The target was a helix-turn-helix domain-containing protein from Bacillus, possibly just one domain of it.

Target sequence: MIDFQEFGFLIKETRKKRGLSQTSLGSISGFSASYISRIENGKVRPSIDAIEKLAKCLGVKVRIFFGN

The starting design, an 88-residue minibinder: SLSKKERRRLRRIQDESLMESLKELEREGKLDEPDEAKVRRRLVRRYVKRVKKRVKAMGLPEEAFNIAKYLAENAPLKVALPPPDEDQ

Co-folded model of the target and the binder:
């Protein structure tokens, strides 16, 4: 339904630009480093809560929309 | 067609209505349904109902609702993250 591979890529690139490890982002967000890794690699469908929380922890807004 | 001000208001209604509909379904345990077509139908129904109510409440033209309904029924669901603040 949501393009989770694209979301995972965006989270990964944003995290790297902020100089954060998966472990550090995990500590900030409350998610495990393993879960963050699976999200970033498109291996799991993140919950809506996880999508918002990760974006907030990285200081970016998430936009979910119907569109091309 | 809609004015620039009307399009901005519609965009806000669309974004807020969709996020609220998604969160509601998630809290109810209905986003984990294996039948993705069923999940999309539930999402679109809740979303369209919210948009119709808010478009009416804000006095926007019926065209605003028709645009939002068409996109919900025909366009894919997407996610985006804006780039970091360095582009400001």
């Amino acid at each position: 339904m949501i393009d989770f591979q694209e979301f995972g890529f965006l989270i990964k690139e944003t995290r790297k630009k902020r100089g954060l490890s998966q472990t550090s982002l995990g500590s900030i967000s409350g998610f495990s480093a393993s879960y963050i890794s699976r999200i970033e690699n498109g291996k799991v469908r993140p919950s809506i809560d996880a999508i918002e929380k990760l974006a907030k922890c990285l200081g970016v807004k998430v936009r979910i929309f119907f569109g091309n | 067609s809609l004015s620039k001000k009307e399009r901005r208001r519609l965009r806000r209604i669309q974004d807020e209505s969709l996020m609220e509909s998604l969160k509601e379904l998630e809290r109810e345990g209905k986003l984990d349904e294996p039948d993705e077509a069923k999940v999309r139908r539930r999402l679109v129904r809740r979303y369209v109902k919210r948009v119709k109510k808010r478009v009416k409440a804000m006095g926007l033209p019926e065209e605003a609702f028709n645009i939002a309904k068409y996109l919900a029924e025909n366009a894919p669901l997407k996610v985006a993250l804006p780039p970091p603040d360095e582009d400001q």

The site centred on a target strand, K61 to F66, together with neighbouring helices and the N-terminus. The binder paired its own strand with this one, laid its first helix across target I48, E52, R63 and I64, and gathered several side chains around target F66.

All structures were computed, and every statement about binding came from a prediction of interface quality, not from a measurement. Each variant was built on and compared with the best design so far, called the template.

## Variant 1: A72→I

The A72→I variant's predicted affinity stayed about level with the template's. In the binder's third helix, alanine already touched target F66, and isoleucine reached nothing new. Binder R40 and L43 meanwhile lost contact with that ring. The substitution was not kept.

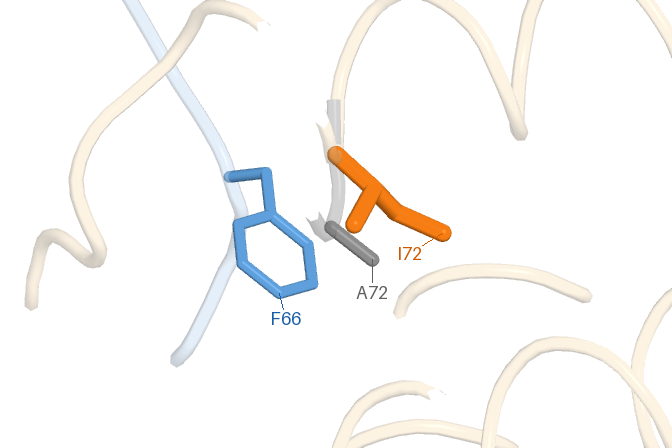
A72→I beside target F66, with the old side chain in gray, the new one in orange and target residues in blue. In every panel, a dashed line is a polar contact in that particular model; only those that persist from model to model count as bonds in the text.

## Variant 2: L22→W and A80→G

Given L22→W and A80→G, the variant was expected to fall short of the template in binding. On the first helix, tryptophan kept leucine's contacts with target I48 and I64 and added F4, but binder D15, M19 and L31 lost some packing. Glycine preserved the strand's backbone hydrogen bond to target R63. The bulky ring may have displaced its neighbours, or flexible glycine may have weakened the strand.

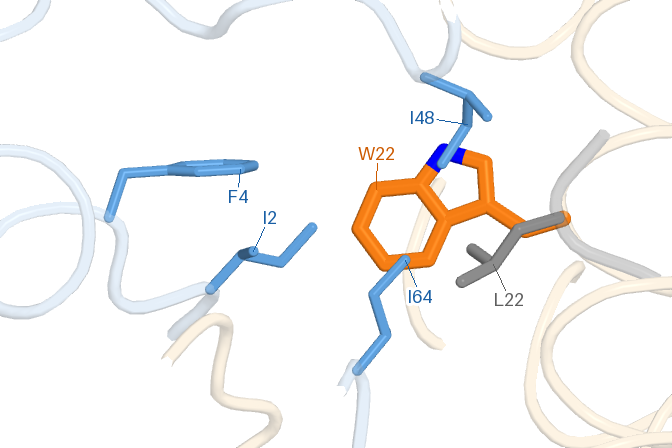
L22→W with target I2, F4, I48 and I64.

## Variant 3: V79→I

The predicted effect of V79→I on binding was an improvement over the template. In the binder's strand, valine had rested against target I2 and F7. Isoleucine kept both and also reached target V62 and I64. Its extra carbon plausibly filled this hydrophobic space better while retaining the β-branched shape that suits strands. This variant became the template.

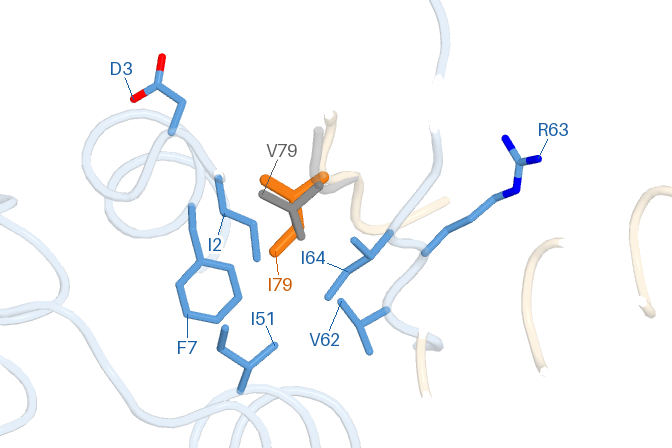
V79→I among target I2, F7, V62 and I64.

## Variant 4: L43→V and D87→S

With L43→V and D87→S, modelled affinity remained close to the template's. Shortening residue 43, in the second helix, reduced its packing against target F66 to a graze, while loop residue 87 had no lasting contact in either form. Neither original side chain seemed essential, and the template stood.

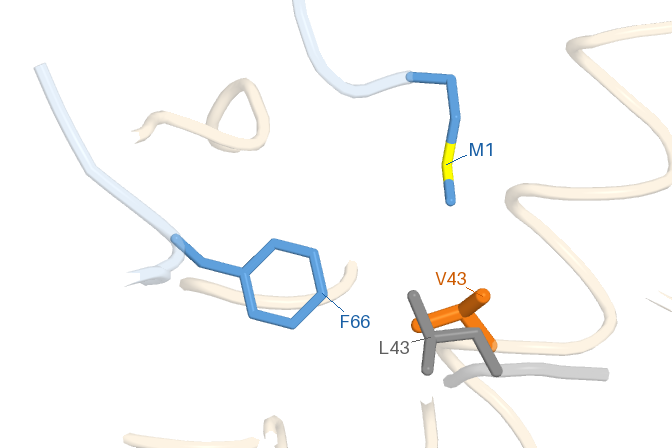
L43→V near target M1 and F66.

## Variant 5: V44→F

Given V44→F, the variant was expected to bind about as well as the template. Valine on the second helix had touched target F66, whereas phenylalanine found no stable partner. New contacts elsewhere, from binder K23 to target E52 and binder P84 to target V60, may have offset the loss. Valine was retained.

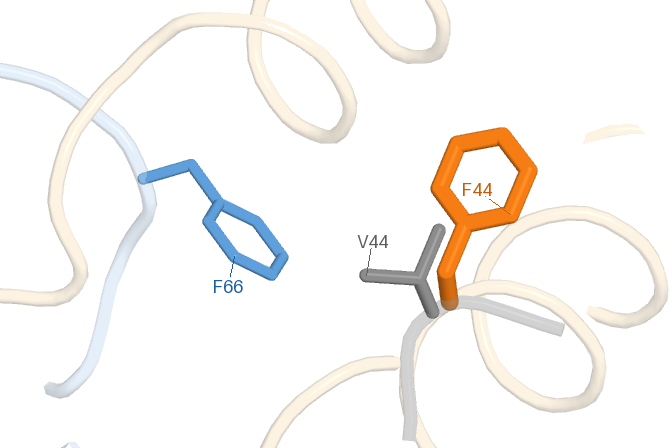
V44→F and target F66.

## Variant 6: L43→F and L77→V

The computed effect of L43→F with L77→V was a large reduction in binding. In the strand, L77 had spanned target M1, I2, I64 and F66, but valine held only I2. Residue 43 switched from target F66 to M1, and binder R40 and V44 also left F66, although L71 gained it. Disrupted packing around that ring was a likely cause, but neither substitution could be blamed alone.

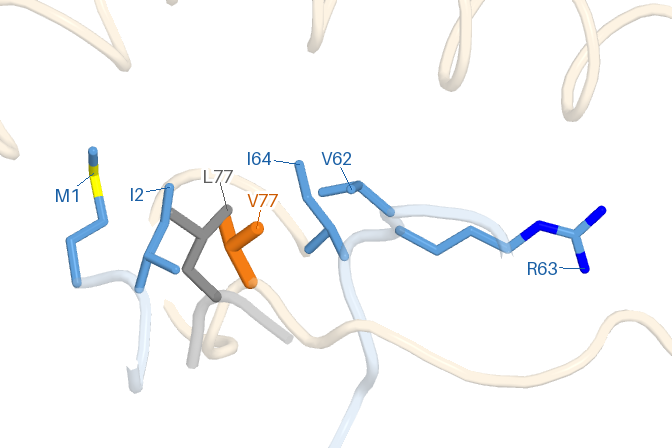
L77→V, with the old binder laid onto the new pose, near target M1, I2 and I64.

## Variant 7: M19→F and I79→V

With M19→F and I79→V, predicted affinity sank far below the template's. On the first helix, phenylalanine kept methionine's contact with target E52 but traded I64 for I48. Valine at 79 only brushed the target, and binder L81 lost target V62. Helix and strand thus both loosened their hold on target I64, which may explain the size of the drop.

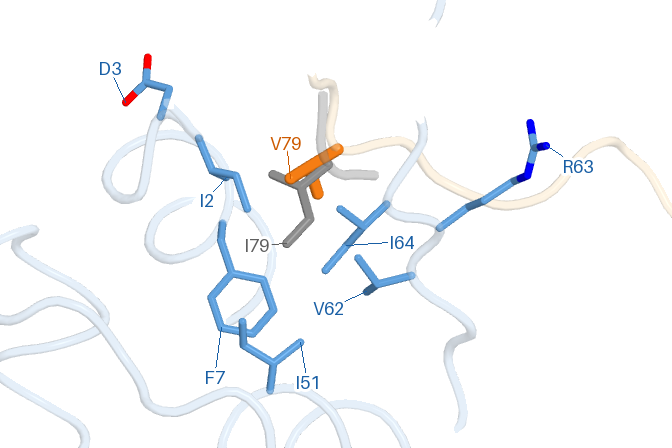
I79→V among target I2, F7, V62 and I64.

## Variant 8: K78→R and P82→V

Given K78→R and P82→V, the variant was expected to far surpass the template in binding. Arginine kept lysine's backbone hydrogen bond and packing with target F65, though not its contacts with N68. Further along the strand, proline had only skimmed the target, whereas valine lay against target K61 and R63 and made a backbone hydrogen bond with K61.

Proline lacks an amide hydrogen and fits poorly in strands, so valine plausibly extended the pairing, although the two substitutions were not tested separately. Both entered the template.

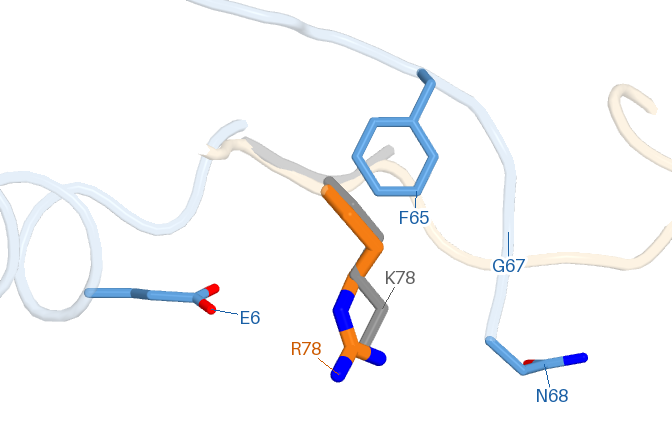
K78→R with target E6, F65, G67 and N68.

## Variant 9: L81→I

Judged against the new template, the effect of L81→I was a large reduction in predicted binding. Leucine had reached from the strand to target L10, I11, V60 and V62, and isoleucine kept only L10 and V60. The two are the same size, but isoleucine branches nearer the backbone and apparently could not fill the same recess.

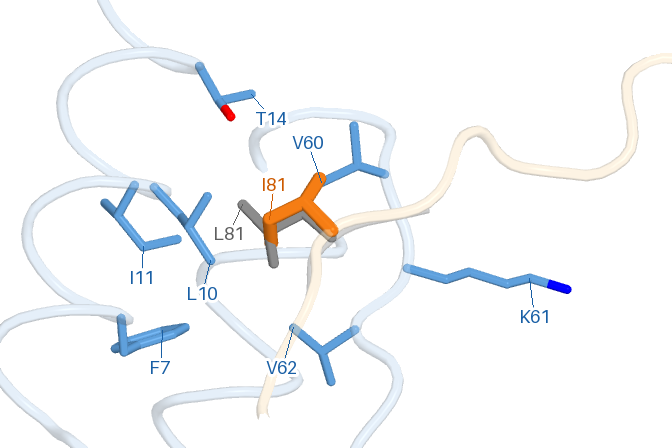
L81→I facing target L10, I11, V60 and V62.

## Variant 10: I79→V

The I79→V variant's computed affinity stayed roughly level with the template's. Valine still touched target E6 and F7 but gave up V62 and I64, while binder R78 gained a salt bridge to target E6. That bridge, or the longer strand pairing, may have made the extra carbon less important than in variant 3. Isoleucine stayed in the template.

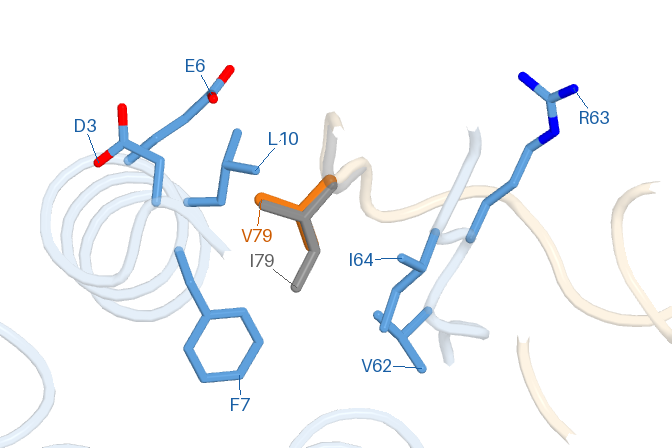
I79→V with target E6, F7, V62 and I64.

## Variant 11: R11→V and E26→I

Given R11→V and E26→I, both on the first helix, the variant was expected to bind less well than the template. Valine removed a positive charge close to target R63, but also most of the packing there. Isoleucine still touched target I48, yet lost glutamate's hydrogen bond to that residue's backbone and its contact with target S47. Binder L22 and L31 came away from I48 too. These losses probably outweighed any relief from charge repulsion.

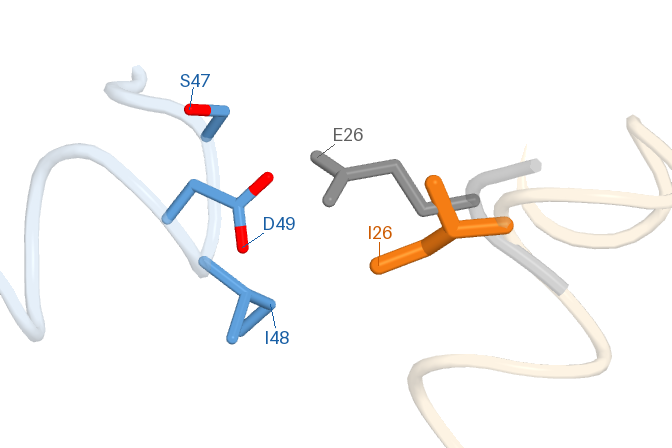
E26→I beside target S47, I48 and D49.

## Variant 12: D32→W

The modelled effect of D32→W on binding was about neutral. Aspartate in this binder loop had formed a salt bridge with target R45, while tryptophan lay against target F4, R45 and I48. Exchanging a charge pair for broader packing appeared to be an even trade, and it was not adopted.

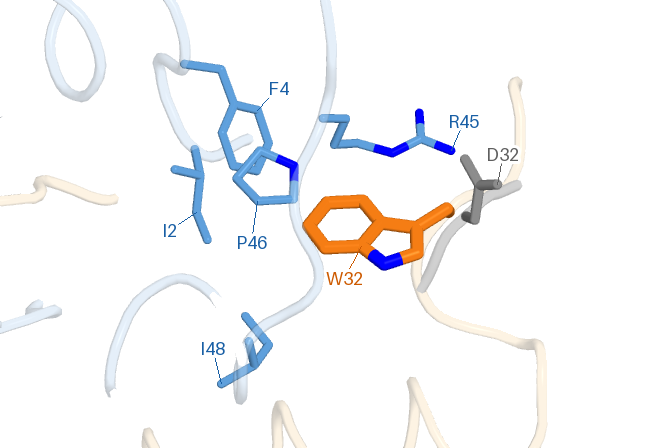
D32→W near target F4, R45 and I48.

## Variant 13: A75→V

The A75→V variant's predicted affinity remained near the template's. In the loop before the binder's strand, alanine had touched target F66 and G67, and valine touched only G67. Binder R78 replaced P76 in packing against that glycine. The added bulk seemed merely to shuffle contacts, so alanine stayed.

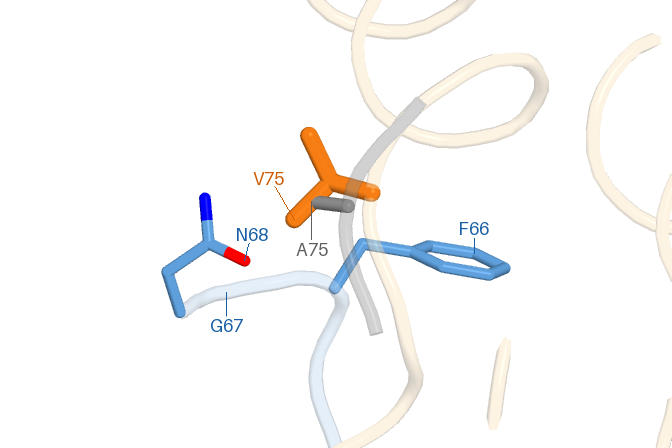
A75→V alongside target F66, G67 and N68.

## Variant 14: L71→R and R78→K

Given L71→R and R78→K, the variant was expected to roughly equal the template in binding. Residue 71, in the third helix, hardly reached target F66 in either form. Lysine at 78 preserved the backbone hydrogen bond and packing with target F65 and added G67. This suggested that the gain in variant 8 owed more to V82 than to arginine. The template was unchanged.

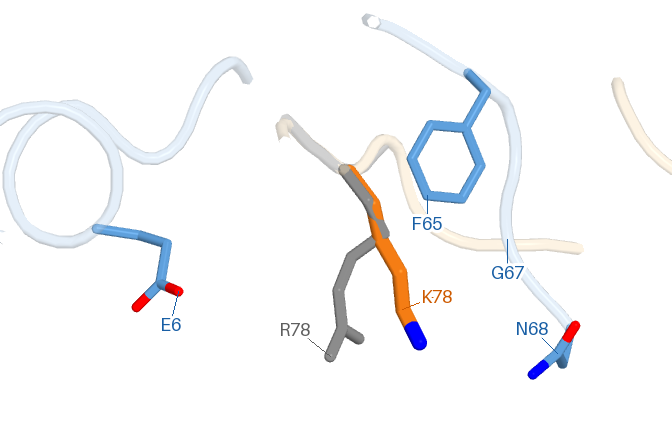
R78→K with target E6, F65, G67 and N68.

## Variant 15: L77→V

The effect of L77→V on predicted binding was essentially neutral. Valine kept target M1 and F66 while losing I2 and I64. In variant 6 it had lost F66, so that steep decline may have depended on the accompanying L43→F or on the earlier template's shorter strand pairing. Leucine was retained.

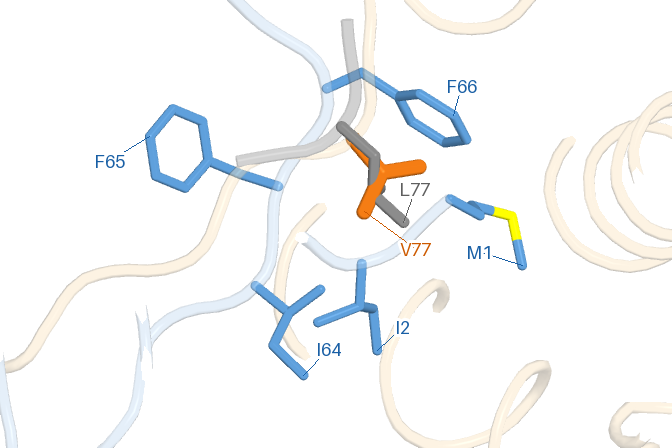
L77→V among target M1, I2, I64 and F66.

## Variant 16: Y47→F and R78→L

With Y47→F and R78→L, computed affinity held at about the template's level. On the second helix, phenylalanine met target F66 as tyrosine had, suggesting that the hydroxyl was dispensable. Leucine at 78 kept the backbone bond and packing with target F65 and added G67 and N68, so a positive charge seemed unnecessary there. Neither substitution was carried forward.

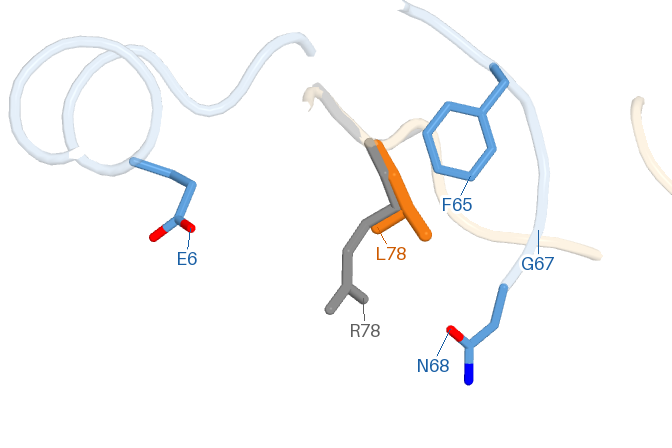
R78→L near target E6, F65, G67 and N68.

## Variant 17: D15→Y and A72→F

Given D15→Y and A72→F, the variant was expected to bind more weakly than the template. On the first helix, tyrosine lay against target R63 and F65 but could not replace aspartate's salt bridge to R63, and binder R11 lost contact with that arginine. Phenylalanine at 72 still touched target F66, while binder V44 no longer did. The broken salt bridge was a plausible cause, though crowding at 72 could not be excluded.

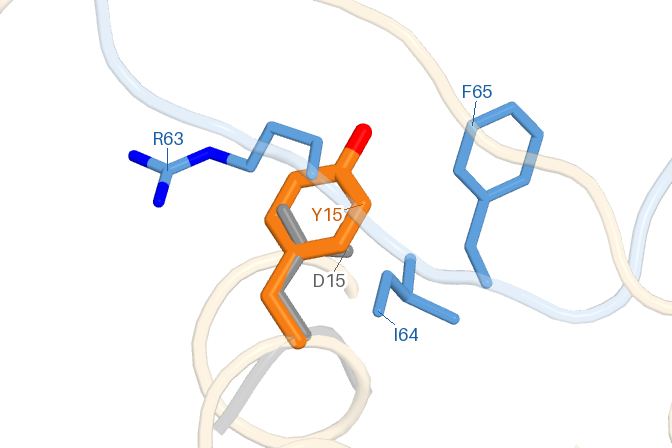
D15→Y beside target R63, I64 and F65.

## What the predictions favored

The best design overall was variant 8, which carried V79→I, K78→R and P82→V. It was predicted to bind far better than the starting design, and its interface was modelled with confidence.

Final sequence: SLSKKERRRLRRIQDESLMESLKELEREGKLDEPDEAKVRRRLVRRYVKRVKKRVKAMGLPEEAFNIAKYLAENAPLRIALVPPDEDQ

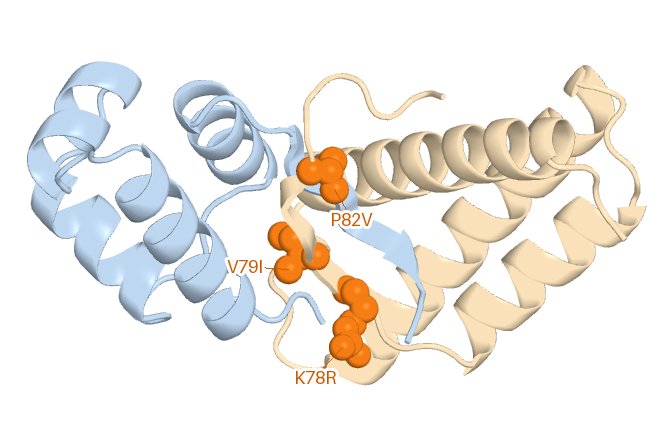
The whole final complex, with the target in pale blue, the binder in pale orange and the side chains that differ from the start as orange spheres.

Above all, the predictions favored a binder strand paired along the target's, with backbone hydrogen bonds from binder positions 76, 78, 80 and 82 to target G67, F65, R63 and K61. A strand-forming residue such as valine appeared preferable to proline at 82. Position 81 called for leucine's shape, and 79 suited a branched hydrophobic residue, with isoleucine matching or beating valine. Position 78 accepted lysine, arginine or leucine, and 77 tolerated valine in place of leucine in the final template.

On the binder's first helix, the favored design had acidic residues at 15 and 26, facing target R63 and the backbone of target I48, with non-aromatic hydrophobic residues at 19 and 22. The evidence for these came only from paired substitutions. Around target F66, larger side chains at binder positions 43, 44, 72 and 75 brought no predicted gain. The changes to avoid were β-branching at 81 and, more tentatively, glycine in the strand, aromatic bulk at 19 or 22, and loss of the acidic side chains at 15 and 26.